# Substitutions in an antibody against a helix-turn-helix protein

The target is a helix-turn-helix protein from Micrococcales: MPEASADMRAIADQIKKAREAAGWSQHELADRAGVSRPSVARVEAGGDVNTVTLRKIAEALGLSLHVGSYEG

The starting antibody Fv, with each chain numbered sequentially, is: VH: QVQLVQSGAEVKKPGASVKVSCKASGYTFTSYYIHWVRQAPGQGLEWMGYINPRGGYTKYHQNFKDRVTMTRDTSISTAYMELSRLRSDDTAVYYCAREESYGGIEIGMGYWGQGTTVTVSS VL: DIVMSQSPSSLSASVGDRVTITCKSSQSLSDDGDIYIYLAWYQQKPGKSPKLLIYWASTRASGVPDRFSGSGSGTDFTLTISSLQPEDFATYYCQQDYYGITFGQGTKLEIK

The predicted pose of the binder on its target:
Amino acid sequence: MPEASADMRAIADQIKKAREAAGWSQHELADRAGVSRPSVARVEAGGDVNTVTLRKIAEALGLSLHVGSYEG
Amino acid sequence: QVQLVQSGAEVKKPGASVKVSCKASGYTFTSYYIHWVRQAPGQGLEWMGYINPRGGYTKYHQNFKDRVTMTRDTSISTAYMELSRLRSDDTAVYYCAREESYGGIEIGMGYWGQGTTVTVSS
Amino acid sequence: DIVMSQSPSSLSASVGDRVTITCKSSQSLSDDGDIYIYLAWYQQKPGKSPKLLIYWASTRASGVPDRFSGSGSGTDFTLTISSLQPEDFATYYCQQDYYGITFGQGTKLEIK
Repeated sequence: MPEASADMRAIADQIKKAREAAGWSQHELADRAGVSRPSVARVEAGGDVNTVTLRKIAEALGLSLHVGSYEG
Repeated sequence: QVQLVQSGAEVKKPGASVKVSCKASGYTFTSYYIHWVRQAPGQGLEWMGYINPRGGYTKYHQNFKDRVTMTRDTSISTAYMELSRLRSDDTAVYYCAREESYGGIEIGMGYWGQGTTVTVSS
Repeated sequence: DIVMSQSPSSLSASVGDRVTITCKSSQSLSDDGDIYIYLAWYQQKPGKSPKLLIYWASTRASGVPDRFSGSGSGTDFTLTISSLQPEDFATYYCQQDYYGITFGQGTKLEIK
């Protein structure tokens, strides 16, 4: 099974791209999402955060989280 | 060559409003956040809020959110801070400052305007 | 708000002294796994605008002499001037940007 950090890197890339397309610093994203600045930095670096934090960040960017099937 | 030049000193009566301008030069105005920070005589620094000149998003400290409005005019590279319903304890030097960042990560306020003295007295 | 408490409020020192100023936050500014510590230090001389000295707790801003250093994590931070120069007499402020933005009350450094 691919490790969980590979999935978080894919999520991190999508979040970073959406933030950059919006013209926001990590500071503004954190404020809009109601989370700390390190939380945004950790997500964008592919690190673990709790699911509530990840959802808040995604929703601030107009994104939604989905669970897909993993197939080899 | 980054420069932030603020409008001149103001004397106001309680209950009035003041609008301070901050004209930016030497960089792309819409690429950097502008913060407003004030300092009462003999006191420390107090953060009031910021504006993203790209799009106009603002965040205010809750002590000011009912009385402060931060705006910008991108055609003349100028940010504004307006404080209404002035009280004598709003007497202070008001600074604008440019947020420095690398890759979207804040590193602090690296360029400051010269300050605008606002005096509120009866 | 995260309260930033500086110590001492003022201090007198001589040219050549080593000076340490501390800043305590009311809650941690870092967790294990955080990449950056959102703590900055500013210098302000009388009648002048503040100047950024240190960001991310320990990184010197451009043009800042290497006698200035920052350290700390969690709730406890320090600014150190290794050999005080005449131009270093000023008021120093810490600032957090972890959640919201707040400054410490300042530490006034005076010539003895």

Every structure and binding outcome here comes from computational prediction, and none is measured.

## Heavy-chain G55D

Heavy-chain G55 has no lasting contact with the target, so does an aspartate here matter? Predicted affinity hardly moves, and the starting design remains our reference, the best design so far. The new carboxylate lies near the like charge of target E28. Elsewhere, heavy-chain E99 gains a salt bridge to target R37 while backbone hydrogen bonds to target Q26 and R37 disappear, changes that may cancel.

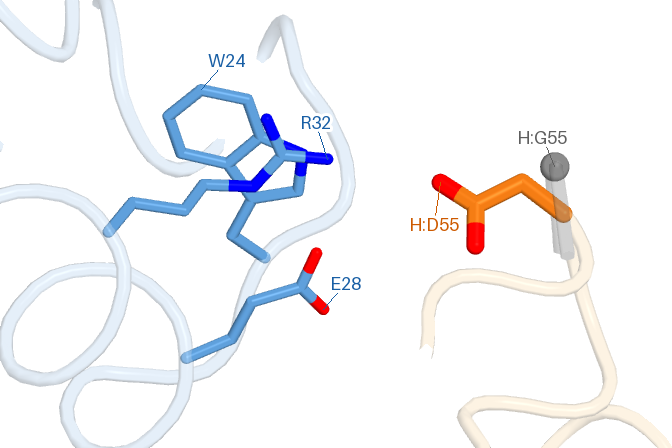
Heavy-chain G55D, with the old residue gray, the new one orange, and target W24, E28 and R32 blue. Each close-up shows one of several predicted models, with close polar atoms joined by dashes; only those that persist from model to model count as bonds in the text.

## Heavy-chain N52L and I105Q

Heavy-chain N52 hydrogen-bonds to target E28 and the G23 backbone, while heavy-chain I105 rests against target Q26. What happens when the first turns nonpolar and the second polar? Predicted affinity decreases sharply, and no reliable binding arrangement emerges. Leucine cannot make asparagine's side-chain hydrogen bonds, a plausible cause, though either substitution could be responsible.

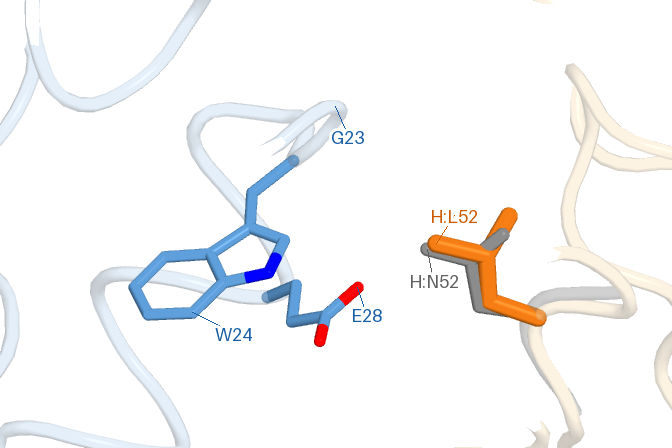
Heavy-chain N52L, overlaid on the reference pose, with target G23, W24 and E28.

## Heavy-chain Y33T and G104Y

Heavy-chain Y33 packs against and hydrogen-bonds to target S25 and E28, and heavy-chain G104 pairs backbones with target Q26. What if one site loses a tyrosine and the other gains one? Predicted affinity decreases. The threonine only grazes S25, while the new tyrosine keeps a backbone bond to Q26 and lies against target Q26 and A45. That added packing probably cannot repay the loss of the original ring and hydroxyl.

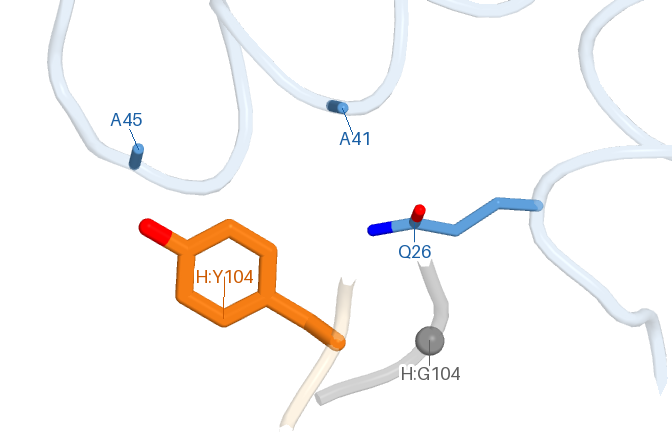
Heavy-chain G104Y, with the old binder overlaid on the new pose, and target Q26, A41 and A45.

## Heavy-chain G104T and light-chain I101K

Heavy-chain G104 bonds to the target Q26 backbone, and light-chain I101 only brushes target H27 and R37. How do threonine and lysine fare? The design is level with the reference in predicted affinity. Threonine touches and hydrogen-bonds to target R19, perhaps offsetting the lost Q26 bond and the lysine's positive charge near R37.

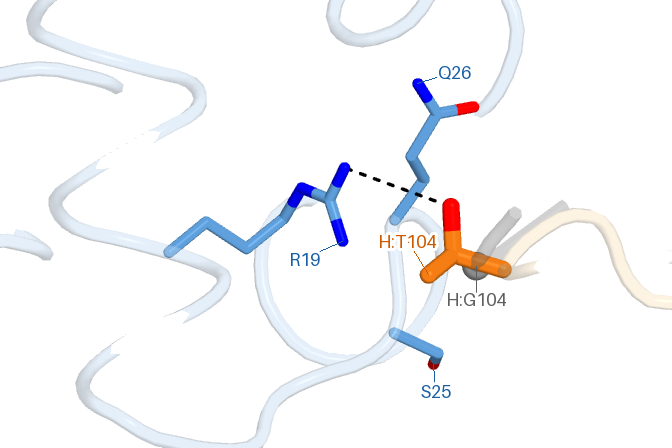
Heavy-chain G104T with target R19, S25 and Q26.

## Heavy-chain R54D and light-chain Y38L

Heavy-chain R54 leans on target G23, and light-chain Y38 on target R37 and P38. What follows from reversing the charge and removing the ring? Predicted affinity decreases, and the antibody's placement becomes uncertain. Leucine may support R37 less well than an aromatic face does, but the aspartate could also contribute.

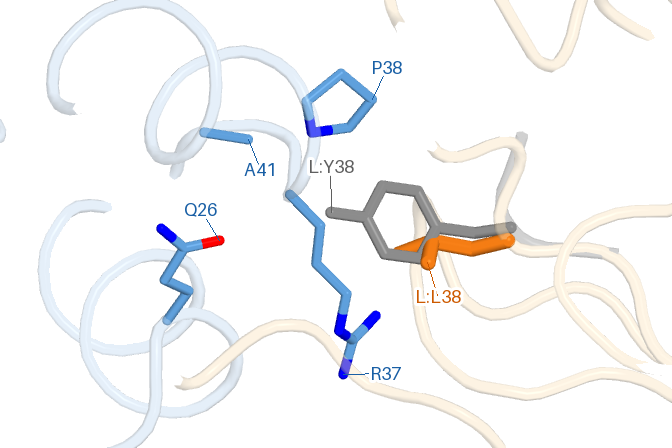
Light-chain Y38L, overlaid on the reference pose, with target Q26, R37, P38 and A41.

## Heavy-chain Y33R and light-chain Y99W

Heavy-chain Y33 holds target S25 and E28, while light-chain Y99 covers target V35 and S36. Do arginine and tryptophan suit these sites? There is a large decrease in predicted affinity, with no dependable pose to inspect. Although arginine could in principle pair with E28, it may fit poorly where the ring sits. This design alone cannot separate the two substitutions.

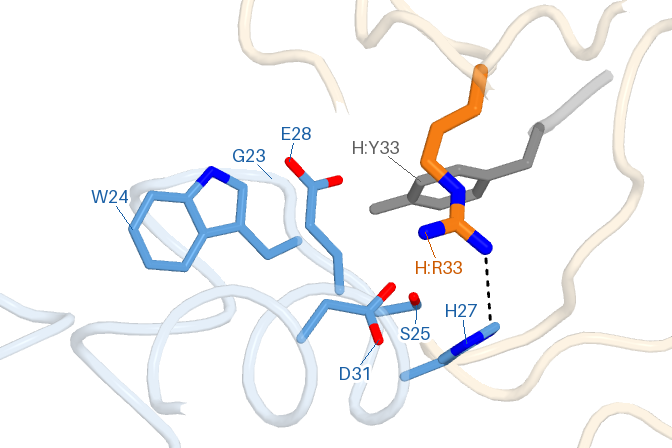
Heavy-chain Y33R with target G23, W24, S25, H27, E28 and D31.

## Heavy-chain R54Q and E106D

Heavy-chain R54 touches target G23, while heavy-chain E106 hydrogen-bonds to target H27 and forms a salt bridge with target R37. Does shortening both make a difference? Predicted affinity holds steady. Aspartate preserves the glutamate's interactions, and glutamine just skims target A22 and G23, suggesting that the arginine is dispensable.

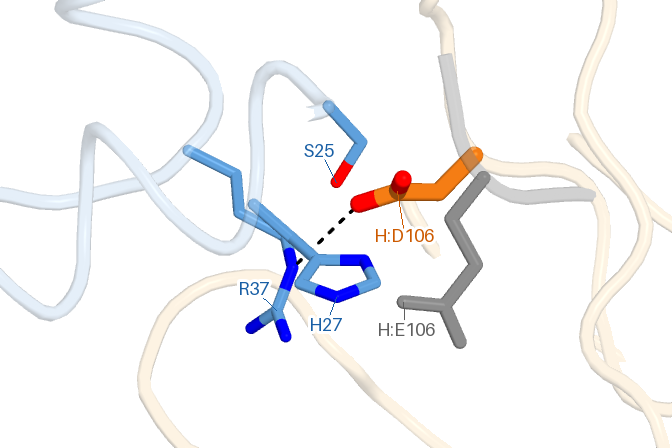
Heavy-chain E106D with target S25, H27 and R37.

## Light-chain T59N

Light-chain T59, in CDR-L2, makes no consistent target contact. What does asparagine do there? It leaves predicted affinity essentially unchanged, probably because it too sits away from the target.

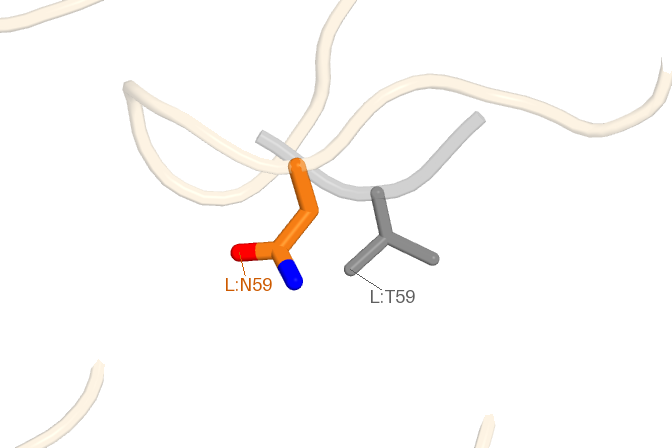
Light-chain T59N, with no target residue near enough to draw.

## Heavy-chain Y50P and light-chain Y98N

Heavy-chain Y50 touches target H27 and hydrogen-bonds to target D31. Light-chain Y98 lies against target S36 and P38 and pairs backbones with R37 between them. What happens without both rings? Predicted affinity stays about the same. Proline makes no lasting contact and asparagine only faint ones. However, heavy-chain Y57 now bonds to target D31, and heavy-chain R54 to the target A21 backbone, which may compensate.

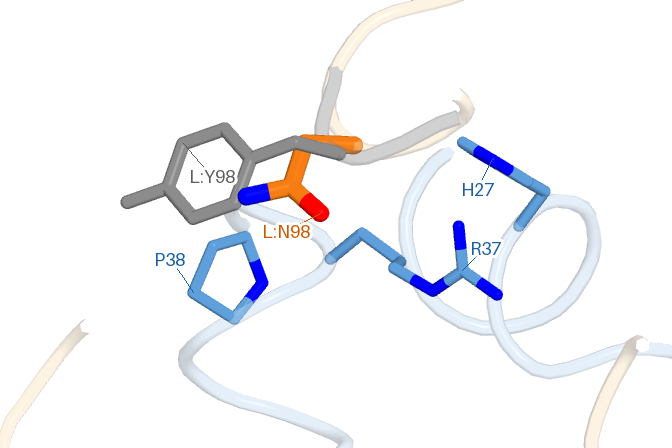
Light-chain Y98N, with the old binder overlaid on the new pose, and target H27, R37 and P38.

## Heavy-chain Y33W and light-chain Y99K

In the reference, still the starting design, heavy-chain Y33 bonds to target S25 and E28, and light-chain Y99 meets target V35 and S36. How about a larger ring at the first and a positive charge at the second? Predicted affinity decreases steeply, and the complex cannot be modelled with confidence. Tryptophan lacks the hydroxyl and may crowd the site, though lysine could also cost packing.

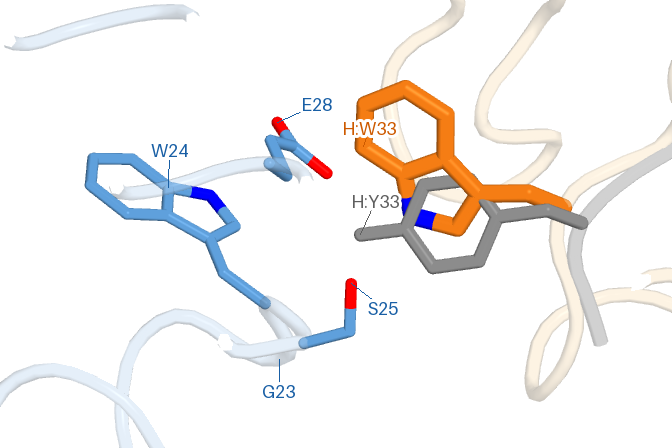
Heavy-chain Y33W, overlaid on the reference pose, with target G23, W24, S25 and E28.

## Heavy-chain Y57W and light-chain Y99W

Heavy-chain Y57 rests on target E28 and R32, and light-chain Y99 on target V35 and S36. What if both rings grow? Predicted affinity increases, and this design becomes the reference. Both tryptophans keep those contacts, the heavy-chain one adding target D31 and the light-chain one target G34. Broader packing likely helps, though neither can be credited alone. Since light-chain Y99W is tolerated here, heavy-chain Y33R looks the likelier cause of that earlier pair's decrease.

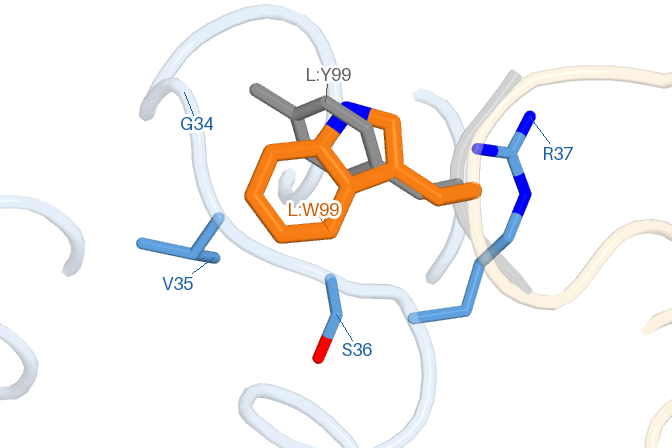
Light-chain Y99W with target G34, V35, S36 and R37.

## Heavy-chain W57Y and E106F

Heavy-chain W57 spans target E28, D31 and R32, and heavy-chain E106 now hydrogen-bonds to target S25 and the Q26 and H27 backbones. What comes of restoring the tyrosine and replacing the acid with phenylalanine? The result is an increase in predicted affinity, and both substitutions join light-chain Y99W in the reference.

Tyrosine keeps the packing and hydrogen-bonds to target D31, which also gains a salt bridge from heavy-chain K59. Phenylalanine scarcely reaches target H27 and R37, so its own contacts do not explain the gain. Heavy-chain Y33 and E99 now pack against H27, suggesting that the surrounding residues settle more favorably.

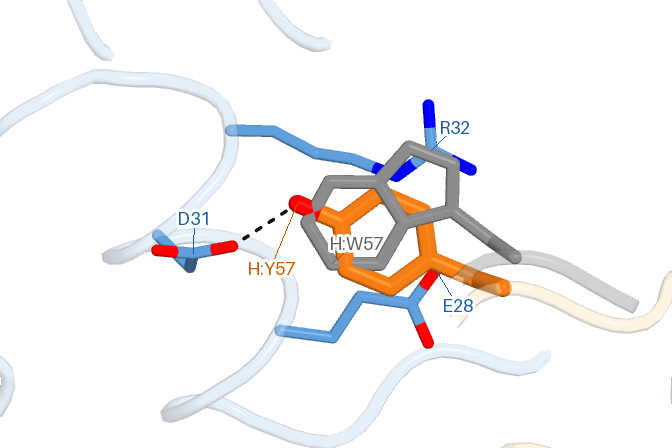
Heavy-chain W57Y with target E28, D31 and R32.

## Heavy-chain Y57F

Heavy-chain Y57 covers target E28, D31 and R32 and hydrogen-bonds to that aspartate. How much does its hydroxyl matter? Predicted affinity is little changed, and the reference keeps tyrosine. Phenylalanine retains the packing while heavy-chain Y50 picks up a bond to target D31, so the hydroxyl appears replaceable.

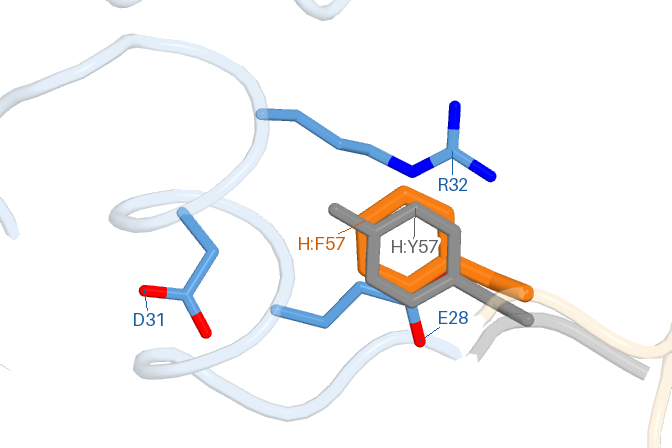
Heavy-chain Y57F with target E28, D31 and R32.

## Heavy-chain N52T and Y102E

Heavy-chain N52 bonds to target G23 and E28, whereas heavy-chain Y102 has no regular target partner. What do threonine and glutamate bring? Predicted affinity decreases greatly. Threonine loses those hydrogen bonds and only grazes E28, glutamate finds no steady partner, and heavy-chain Y33 and R54 lose bonds too. Together with the leucine design, this suggests that asparagine's amide matters, although neither design changes it alone.

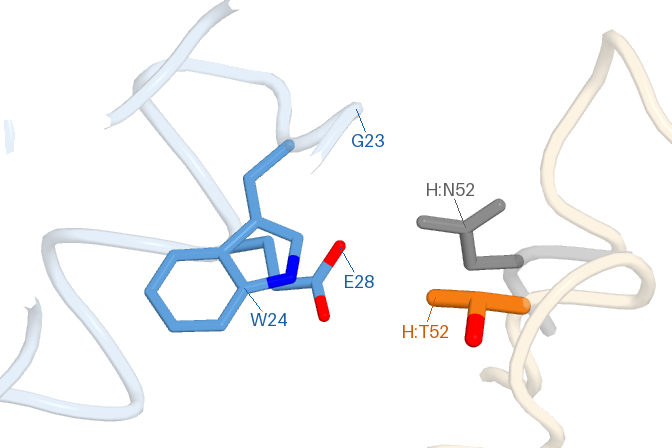
Heavy-chain N52T with target G23, W24 and E28.

## Light-chain G33A

Light-chain G33, in CDR-L1, has no stable contact with the target. Does adding a methyl group register? Predicted affinity increases, and the substitution is kept. Alanine packs against target R42, and neighboring light-chain D32 gains a salt bridge to the same arginine. Being less flexible than glycine, alanine may also steady this acidic loop.

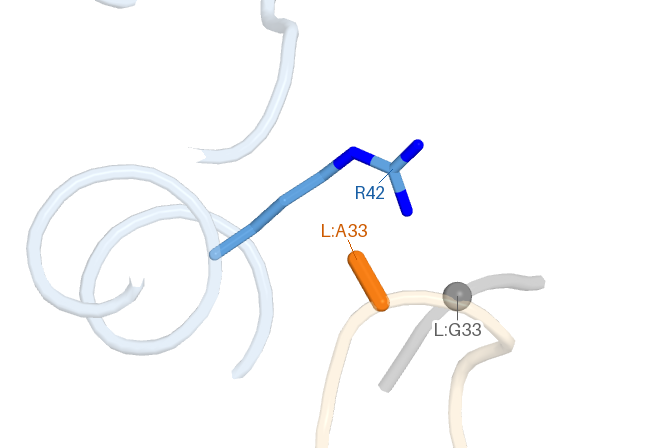
Light-chain G33A with target R42.

## What the predictions favor

The best design carries heavy-chain E106F with light-chain G33A and Y99W. Its predicted affinity is far above that of the starting design, and its interface is modelled with moderate confidence.

Its sequence is: VH: QVQLVQSGAEVKKPGASVKVSCKASGYTFTSYYIHWVRQAPGQGLEWMGYINPRGGYTKYHQNFKDRVTMTRDTSISTAYMELSRLRSDDTAVYYCAREESYGGIFIGMGYWGQGTTVTVSS VL: DIVMSQSPSSLSASVGDRVTITCKSSQSLSDDADIYIYLAWYQQKPGKSPKLLIYWASTRASGVPDRFSGSGSGTDFTLTISSLQPEDFATYYCQQDYWGITFGQGTKLEIK

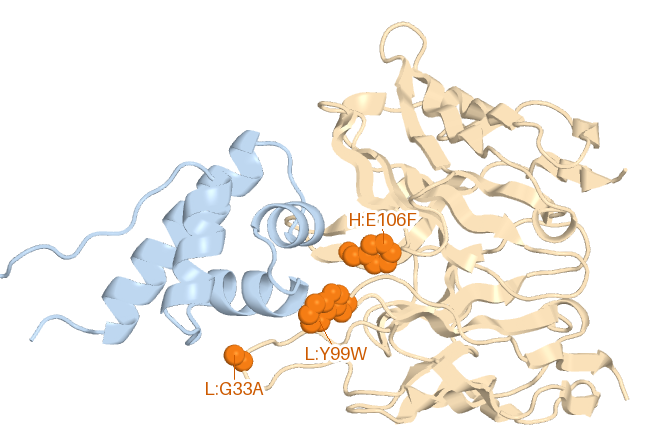
The final complex, with the target pale blue, the binder pale orange, and side chains that differ from the start as orange spheres.

Around target G23, S25 and E28, the predictions favor the hydroxyl-bearing ring of heavy-chain Y33 and the amide of heavy-chain N52. Along target E28, D31 and R32, they favor an aromatic ring at heavy-chain position 57, with the positive heavy-chain K59 nearby. Heavy-chain E99 hydrogen-bonds to target H27, and an acid at heavy-chain position 106 seems unnecessary.

Target R42 is best met by small light-chain A33 beside acidic light-chain D31 and D32, and target R37 by the ring of light-chain Y38. Light-chain W99 is retained, though it is not among the final design's main contacts.

The predictions argue against replacing heavy-chain Y33 or N52 and, more tentatively, light-chain Y38. Every design that does so decreases predicted affinity, although each also carries a second substitution.